User: Which surface of AdcA, a probable zinc-binding lipoprotein of a zinc transport system in Eubacteriales, does this nanobody cover?

Target: MIKTLKNLFRQDKEKFVVPKHVWLSLKNAKVLCTAIADELSELNPDNAELYKKNLDVYVEKLSNLDMEYQQTVDTSERNTLLFGDRFPFRYLVDDYGLSYYAAFAGCSAETEASFETITFLAGKVDELGLHNALTIEKSDQKIAQTIIQNTKEKNQKILTMDSMQSTTSENVSNGATYLSIMENNLEILKEALK

Starting nanobody: EVQLVESGGGLVQTGGSLRLSCTASGSTVDSMPMGWYRQVPGTQYELVAGILITGITSYEDSVKGRFTISRDNAKNTLYLQMNSLKPEDTGMYYCAGFDLPRAKWSWGQGTQVTVSS

Backbone model:
């Protein structure tokens, strides 16, 4: 059974405010989970052994997934991600030594890319022989589609990585968990780096 | 390689029109992003108008509604129709095409546009 961050911190989760993009790092997630479990153990000493047991199980799963990410990057044909979208994955690329190009620097709300940005990104797709362009969740994908249509082959796939920036009730009703999101992102990363 | 040759520049009065042409060789005008850039003396180069492979166009704000970029694939030629010309439109105009395999721009030699008051 995969435990979620909600289950790990259920009683006091509203007291811990961490920017969502920090959680896109499995390395940071291990540190954060450890710190939260330590704080919960001080608040509820009677449950400290339970919190430590749950922490140890979850950190092992995070560590195994972190190793899978690194092995994927180390063995992949390519090492460059190209986003026809805003780029919230700075921790991911830094953690595993990936190169990237994106339509917008940082976590932008911009919806249109300039002629020069589209031209540059389409050129990079062709130069690097990329088979895809990436978007984030809830994207209309128009920029990625425009990039692809301005490449030589016009046949690349659009892939979606989940940046955990969406908070819609649809995401909650689907029972999405941090670990399952990061596992799904690993499968997307594998395809992106082919 | 891609080679671009501009023509159609000249002297024109305020309110007049010019049509710039850019004939390509080594590639086709519908297989690369293309644009018109200009340099007003003492300033940086600026994109005036661009056209993507798909035909999507873009324009610098000060020329919207006055300038039209287009291409004629049969003549392998890019055009800039410039209407309602103003003295501030004076400058050297360059045709540019983005060589996708090399990831860099190819440029023409430029054509002078001078708008008199």
């Amino acid at each position: 059974m995969i435990k979620t961050l909600k289950n790990l911190f259920r009683q006091d989760k509203e007291k811990f405010v961490v920017p969502k993009h920090v959680w896109l790092s499995l390395k940071n997630a291990k540190v954060l989970c450890t710190a939260i479990a330590d704080e919960l153990s001080e608040l509820n000493p009677d449950n400290a052994e339970l919190y430590k047991k749950n922490l140890d199980v979850y950190v092992e799963k995070l560590s195994n997934l972190d190793m899978e990410y690194q092995q994927t990057v180390d063995t992949s044909e390519r090492n460059t991600l190209l986003f026809g979208d805003r780029f919230p994955f700075r921790y991911l690329v830094d953690d595993y030594g990936l190169s990237y190009y994106a339509a917008f620097a940082g976590c932008s709300a911009e919806t249109e890319a300039s002629f020069e940005t589209i031209t540059f990104l389409a050129g990079k797709v062709d130069e690097l022989g990329l088979h895809n362009a990436l978007t984030i969740e809830k994207s209309d994908q128009k920029i990625a589609q425009t990039i692809i249509q301005n490449t030589k082959e016009k046949n690349q796939k659009i892939l979606t990585m989940d940046s955990m920036q969406s908070t819609t009730s649809e995401n909650v009703s689907n029972g999405a968990t941090y670990l399952s999101i990061m596992e799904n992102n690993l499968e997307i990363l594998k395809e992106a780096l082919k | 390689e891609v080679q671009l040759v501009e023509s159609g520049g000249g002297l024109v009065q305020t309110g007049g029109s010019l049509r710039l042409s850019c004939t390509a060789s080594g590639s086709t005008v519908d297989s690369m992003p293309m644009g018109w850039y200009r340099q007003v003396p003492g300033t940086q180069y600026e994109l005036v108008a661009g056209i993507l492979i798909t035909g999507i166009t873009s324009y610098e704000d000060s020329v919207k509604g006055r300038f039209t970029i287009s291409r004629d694939n049969a003549k392998n030629t890019l055009y800039l129709q410039m209407n309602s010309l103003k003295p501030e439109d004076t400058g050297m105009y360059y045709c540019a095409g983005f060589d996708l395999p090399r990831a860099k721009w190819s440029w023409g030699q430029g054509t002078q546009v001078t708008v008199s008051s």

Advisor: It covers a mostly helical patch, running from F115 to E127 and from T146 to K152. The binder's P33, L47, L52 and W105 surround the target's F115, its Y37 hydrogen-bonds to E116, and its CDR2 meets Q149 and N150.

Every structure and binding verdict here is computed, not measured. Numbering is sequential along each chain, without an antibody scheme; residues I mention up to 105 are the binder's, and higher ones are the target's.

User: I56→E with A103→Y: keep or toss, binding-wise?

Advisor: Keep; predicted binding improves. In CDR3, A103 reaches only the target's E127, whereas tyrosine lies against G123 and K124 too. Glycine has no side chain, so it plausibly leaves room for a ring on the helix. Position 56 in CDR2 just grazes T146 either way. The contacts point to the tyrosine, though the swaps aren't separated. This mutant becomes the parent, the design that further swaps build on.

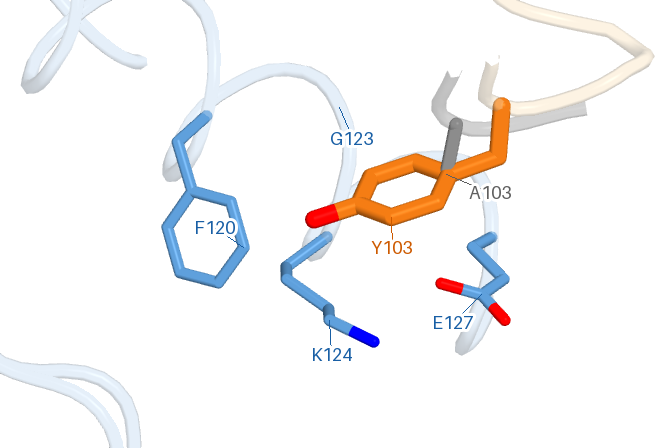
A103→Y near the target's F120, G123, K124 and E127, with the old side chain gray, the new one orange and target residues blue. Dashes in these pictures mark polar contacts in a single prediction; only those that persist from model to model count as bonds in the text.

User: Does G35→P with I53→R reduce the binder's affinity for the target?

Advisor: Yes, predicted affinity falls sharply, and the mutant has no reliable placement. In the parent, G35 of CDR1 skims F115, while I53 of CDR2 rests against N150 and hydrogen-bonds to it through its own backbone. Proline may distort the strand, or arginine may be repelled by the target's nearby lysines. The parent stays.

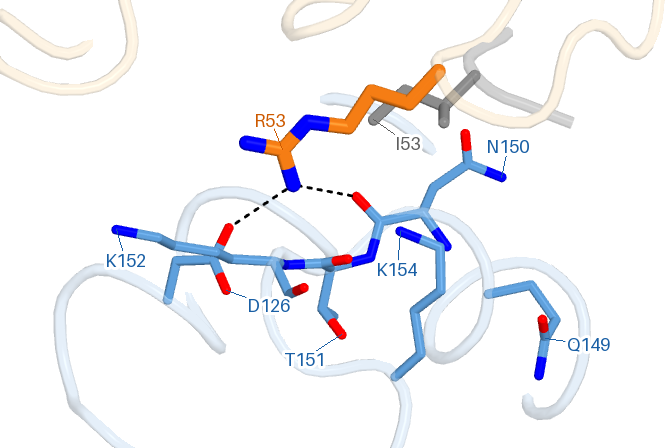
I53→R near the target's D126, Q149, N150, T151, K152 and K154.

User: How do G50→D and W105→F affect the thermodynamic favourability of binding?

Advisor: It is predicted to go down steeply, with no dependable model of the complex. G50 in CDR2 sits at the edge of F115, and W105 in CDR3 covers F115 and T119. Aspartate could bury a charge beside the target's ring, while phenylalanine offers less surface than tryptophan. Neither is carried forward.

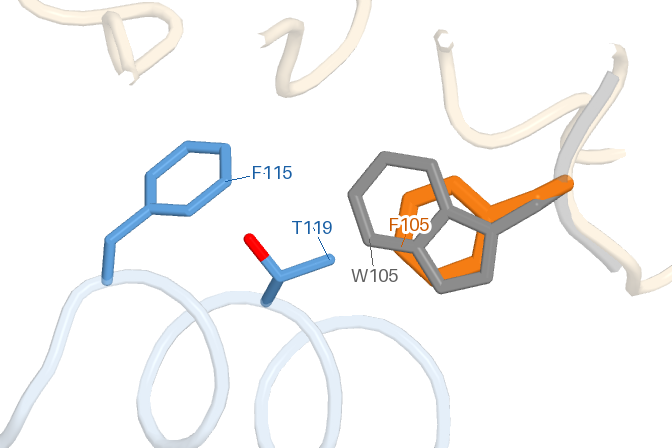
W105→F laid onto the parent's pose, with the target's F115 and T119.

User: Keep or toss L52→Y with S58→Y?

Advisor: Toss; modelled binding is far worse, and the docking becomes uncertain. Both positions are in CDR2, where L52 nestles among F115, I118 and N150, and S58 brushes F115. Two large rings may overcrowd that space.

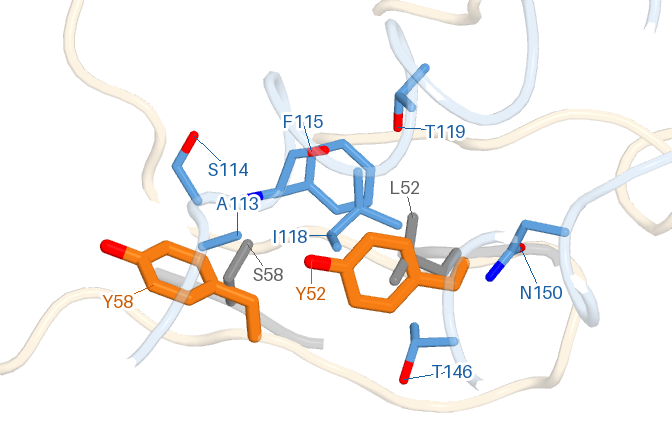
L52→Y and S58→Y near the target's A113, S114, F115, I118, T119, T146 and N150.

User: Does T54→H with S58→V lower affinity?

Advisor: Yes, by a large predicted margin, so the parent stands. Valine makes fuller contact with F115 than serine does. Histidine, in CDR2, still leans on Q149, but the hydrogen bond from the backbone of the parent's T54 to N150 is gone. That loss may outweigh the added contact, though neither swap is tested alone.

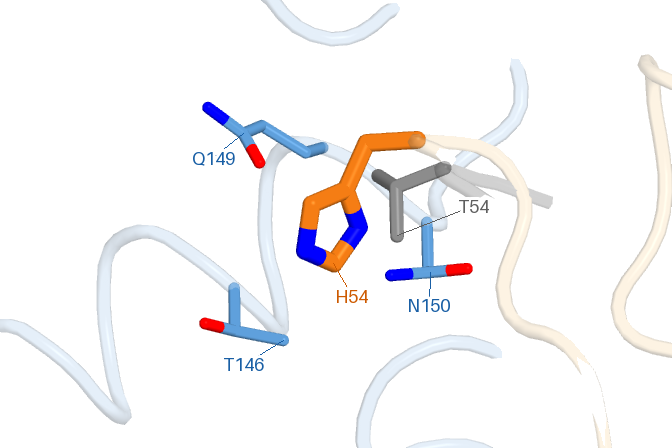
T54→H near the target's T146, Q149 and N150.

User: What do L52→F and T54→R do to the favourability of binding?

Advisor: It drops heavily in the prediction, leaving no trustworthy pose, and both are discarded. Phenylalanine is hydrophobic like leucine, but its flat ring may not fit between F115, I118 and N150. Arginine could also unsettle the loop where T54 meets Q149 and N150.

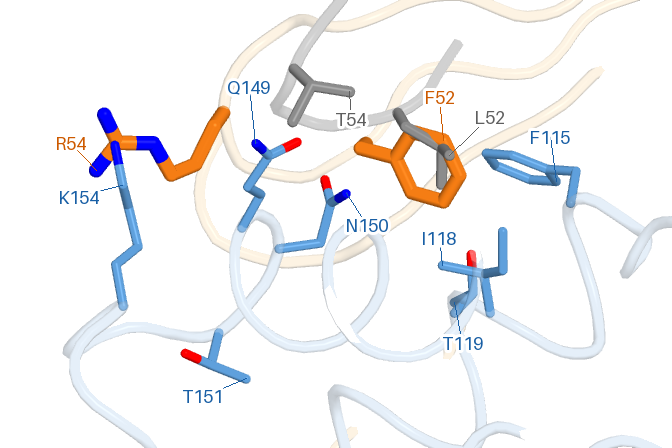
L52→F and T54→R near the target's F115, I118, T119, Q149, N150, T151 and K154.

User: P33→Q with L52→Y: keep or toss?

Advisor: Toss; binding is expected to worsen greatly, and the binder finds no settled position. P33 in CDR1 fits against F115 and T119, where glutamine may be too long. Tyrosine at 52 again accompanies a loss, which casts suspicion on it without clearing its partner.

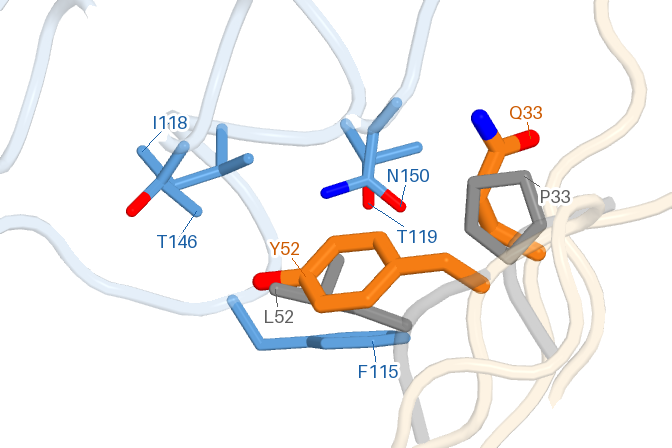
L52→Y and P33→Q near the target's F115, I118, T119, T146 and N150.

User: Does L52→S with Y103→F reduce affinity?

Advisor: Yes, the computed drop is large and the binding mode unclear, so we keep the parent. Serine removes most of leucine's hydrophobic surface beside F115 and I118, suggesting that 52 needs the right shape rather than simply less bulk. But phenylalanine also removes the hydroxyl from the ring lying along G123, K124 and E127, so the cause is open.

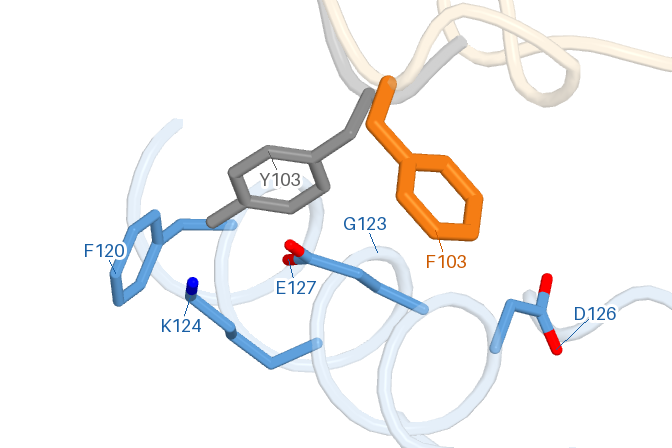
Y103→F laid onto the parent's pose, with the target's F120, G123, K124, D126 and E127.

User: How is favourability affected by I51→V and I53→T?

Advisor: It is predicted to go far down, with no credible pose, and the parent is retained. I51 in CDR2 hardly meets F115, while I53 sits against N150. Both replacements remain branched, and threonine could in principle make the same backbone hydrogen bond. The contacts don't explain so large a loss.

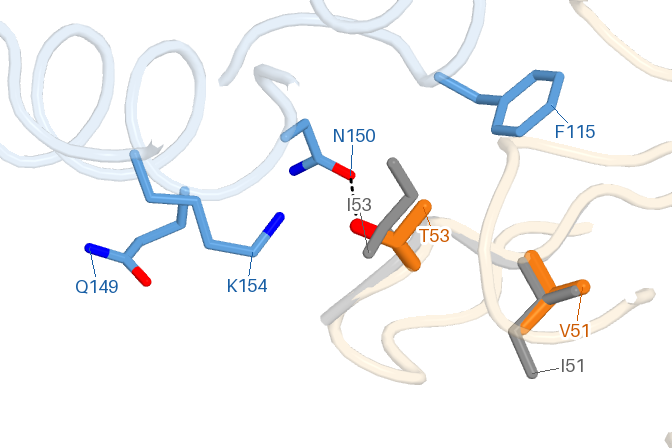
I53→T and I51→V near the target's F115, Q149, N150 and K154.

User: Keep or toss E56→Y with L100→K?

Advisor: Toss; predicted binding is much worse, and the complex cannot be modelled reliably. In the parent, E56 grazes T146, and L100 in CDR3 only skims G123 and D126. Lysine might be expected to pair with the acidic D126, and these light contacts offer no clear reason for the result.

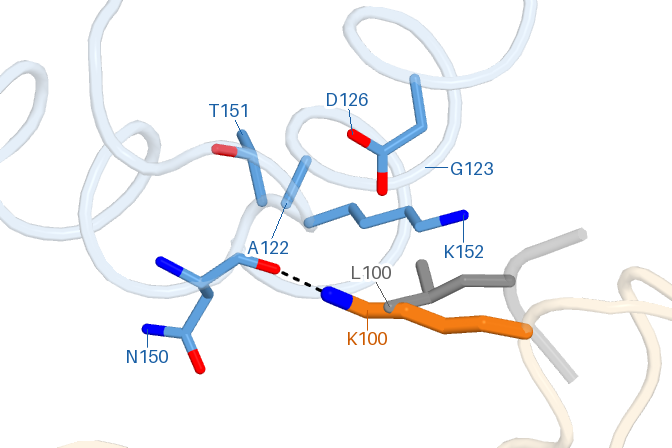
L100→K near the target's A122, G123, D126, N150, T151 and K152.

User: Does T28→P with Y103→A weaken affinity?

Advisor: Yes, severely in the prediction, and the placement turns doubtful. Returning to alanine removes the ring that covers G123 and K124. However, the starting design binds in the model with alanine there, so proline may contribute by reshaping CDR1, even though T28 has no consistent target contact. The parent stays.

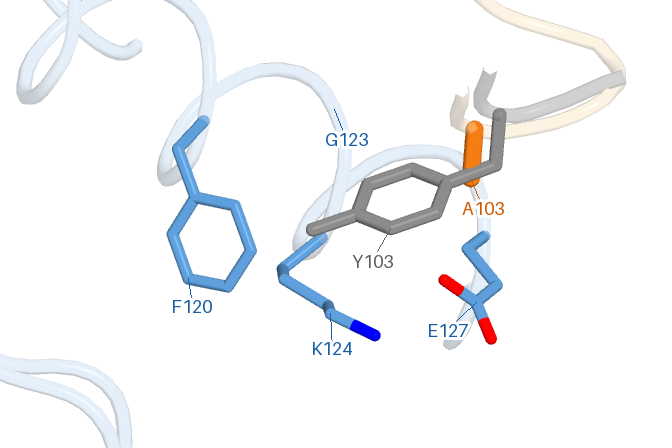
Y103→A near the target's F120, G123, K124 and E127.

User: What happens to favourability with S58→I and F98→P?

Advisor: The computed favourability falls a long way, with no convincing arrangement of the chains, so neither is kept. F98 in CDR3 presses against T119. Proline removes that ring and restricts the backbone, while isoleucine at 58 may crowd F115.

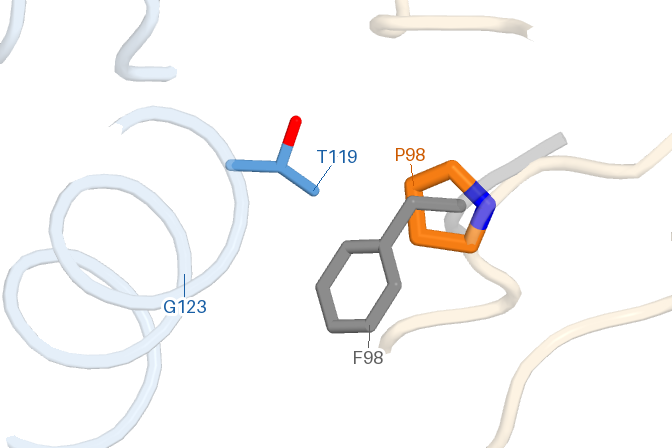
F98→P laid onto the parent's pose, with the target's T119 and G123.

User: G50→N with Y103→F: keep or toss?

Advisor: Toss; modelled binding worsens greatly and the pose is uncertain. Asparagine, like aspartate earlier, adds a polar side chain beside F115, where there may be room only for glycine. Position 103 also loses its hydroxyl again, and either change could be responsible.

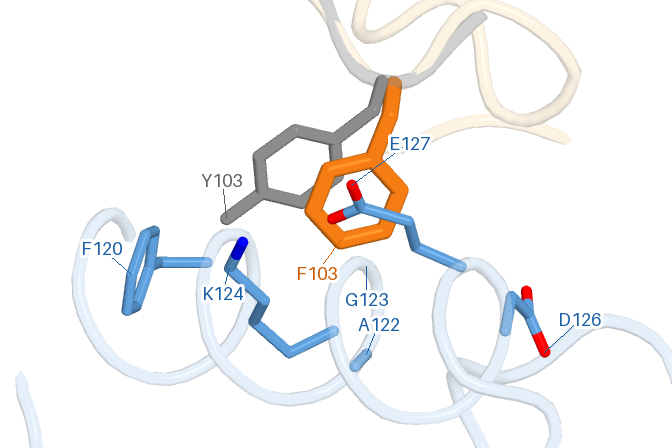
Y103→F laid onto the parent's pose, with the target's F120, A122, G123, K124, D126 and E127.

User: Does P33→S with L100→R reduce affinity?

Advisor: No, it raises predicted affinity, and this mutant becomes the parent. Serine keeps proline's contacts with F115 and T119 and adds a hydrogen bond to T119, apparently being short enough to fit. Where leucine only skims the surface, arginine lies along A122, G123 and D126, forms a salt bridge with D126 and hydrogen-bonds to the backbone of N150. Meanwhile, Y103 loses its contact with E127.

Arginine's broad tip can donate hydrogen bonds in several directions, which may suit this spot better than lysine's. Each comes with a different partner swap, however, so the gain belongs to the pair.

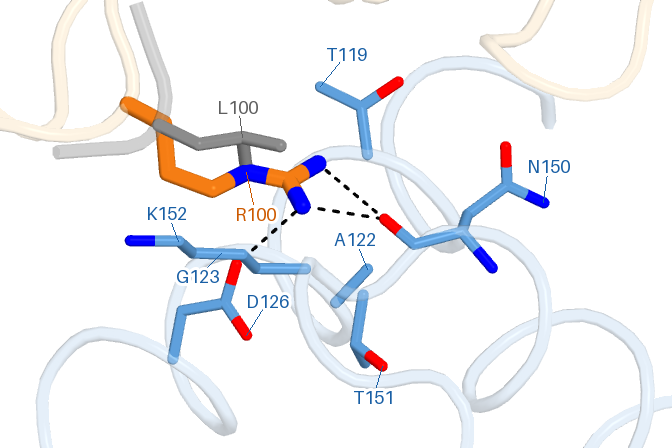
L100→R near the target's T119, A122, G123, D126, N150, T151 and K152.

User: How do S58→E and F98→D affect favourability?

Advisor: It is expected to go down sharply, with no reliable docking, and the parent stands. Glutamate lands beside F115, and aspartate replaces the ring against T119. Both charges may be costly to bury, and the target's E116 could repel them.

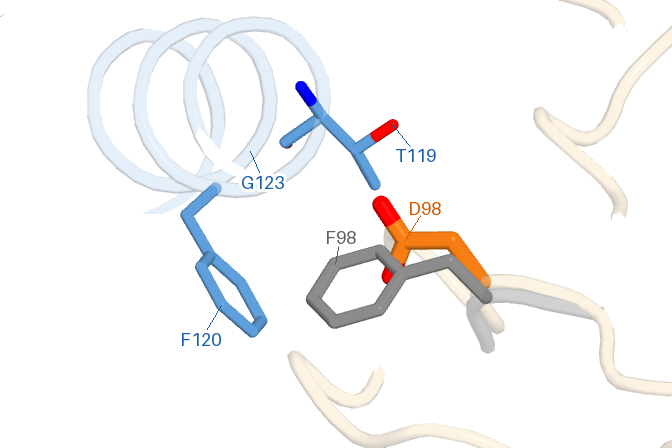
F98→D laid onto the parent's pose, with the target's T119, F120 and G123.

User: Which design comes out best, and what does this target want?

Advisor: The best carries P33→S, I56→E, L100→R and A103→Y. Its predicted binding is far better than the start's, and its interface is modelled with confidence.

Final nanobody: EVQLVESGGGLVQTGGSLRLSCTASGSTVDSMSMGWYRQVPGTQYELVAGILITGETSYEDSVKGRFTISRDNAKNTLYLQMNSLKPEDTGMYYCAGFDRPRYKWSWGQGTQVTVSS

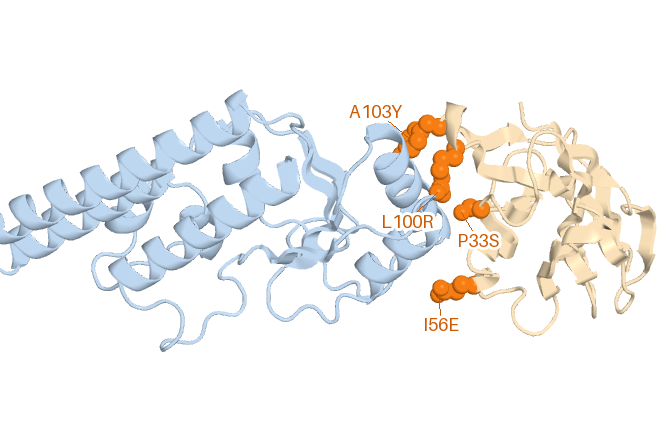
The whole final complex, with the target pale blue, the binder pale orange and side chains that differ from the start as orange spheres.

The predictions favor a snug hydrophobic surround for the target's F115 and T119, supplied by the binder's L47, L52, F98 and W105. Small, polar S33 and framework Y37 add hydrogen bonds to T119 and E116. In CDR2, they favor keeping I53 and T54, whose backbones bond to N150. In CDR3, they favor arginine at 100, linking D126 to N150, and tyrosine at 103, which in the final model covers F120, G123 and K124 and hydrogen-bonds to the backbone of F120. The contacts show no clear role for E56.

Since every swap comes in a pair, the cautions are inferences. The predictions argue against added bulk or charge at 50 and 58 beside F115, rings or serine at 52, proline at 28, 35 or 98, and removing or trimming the aromatic side chains at 98, 103 and 105.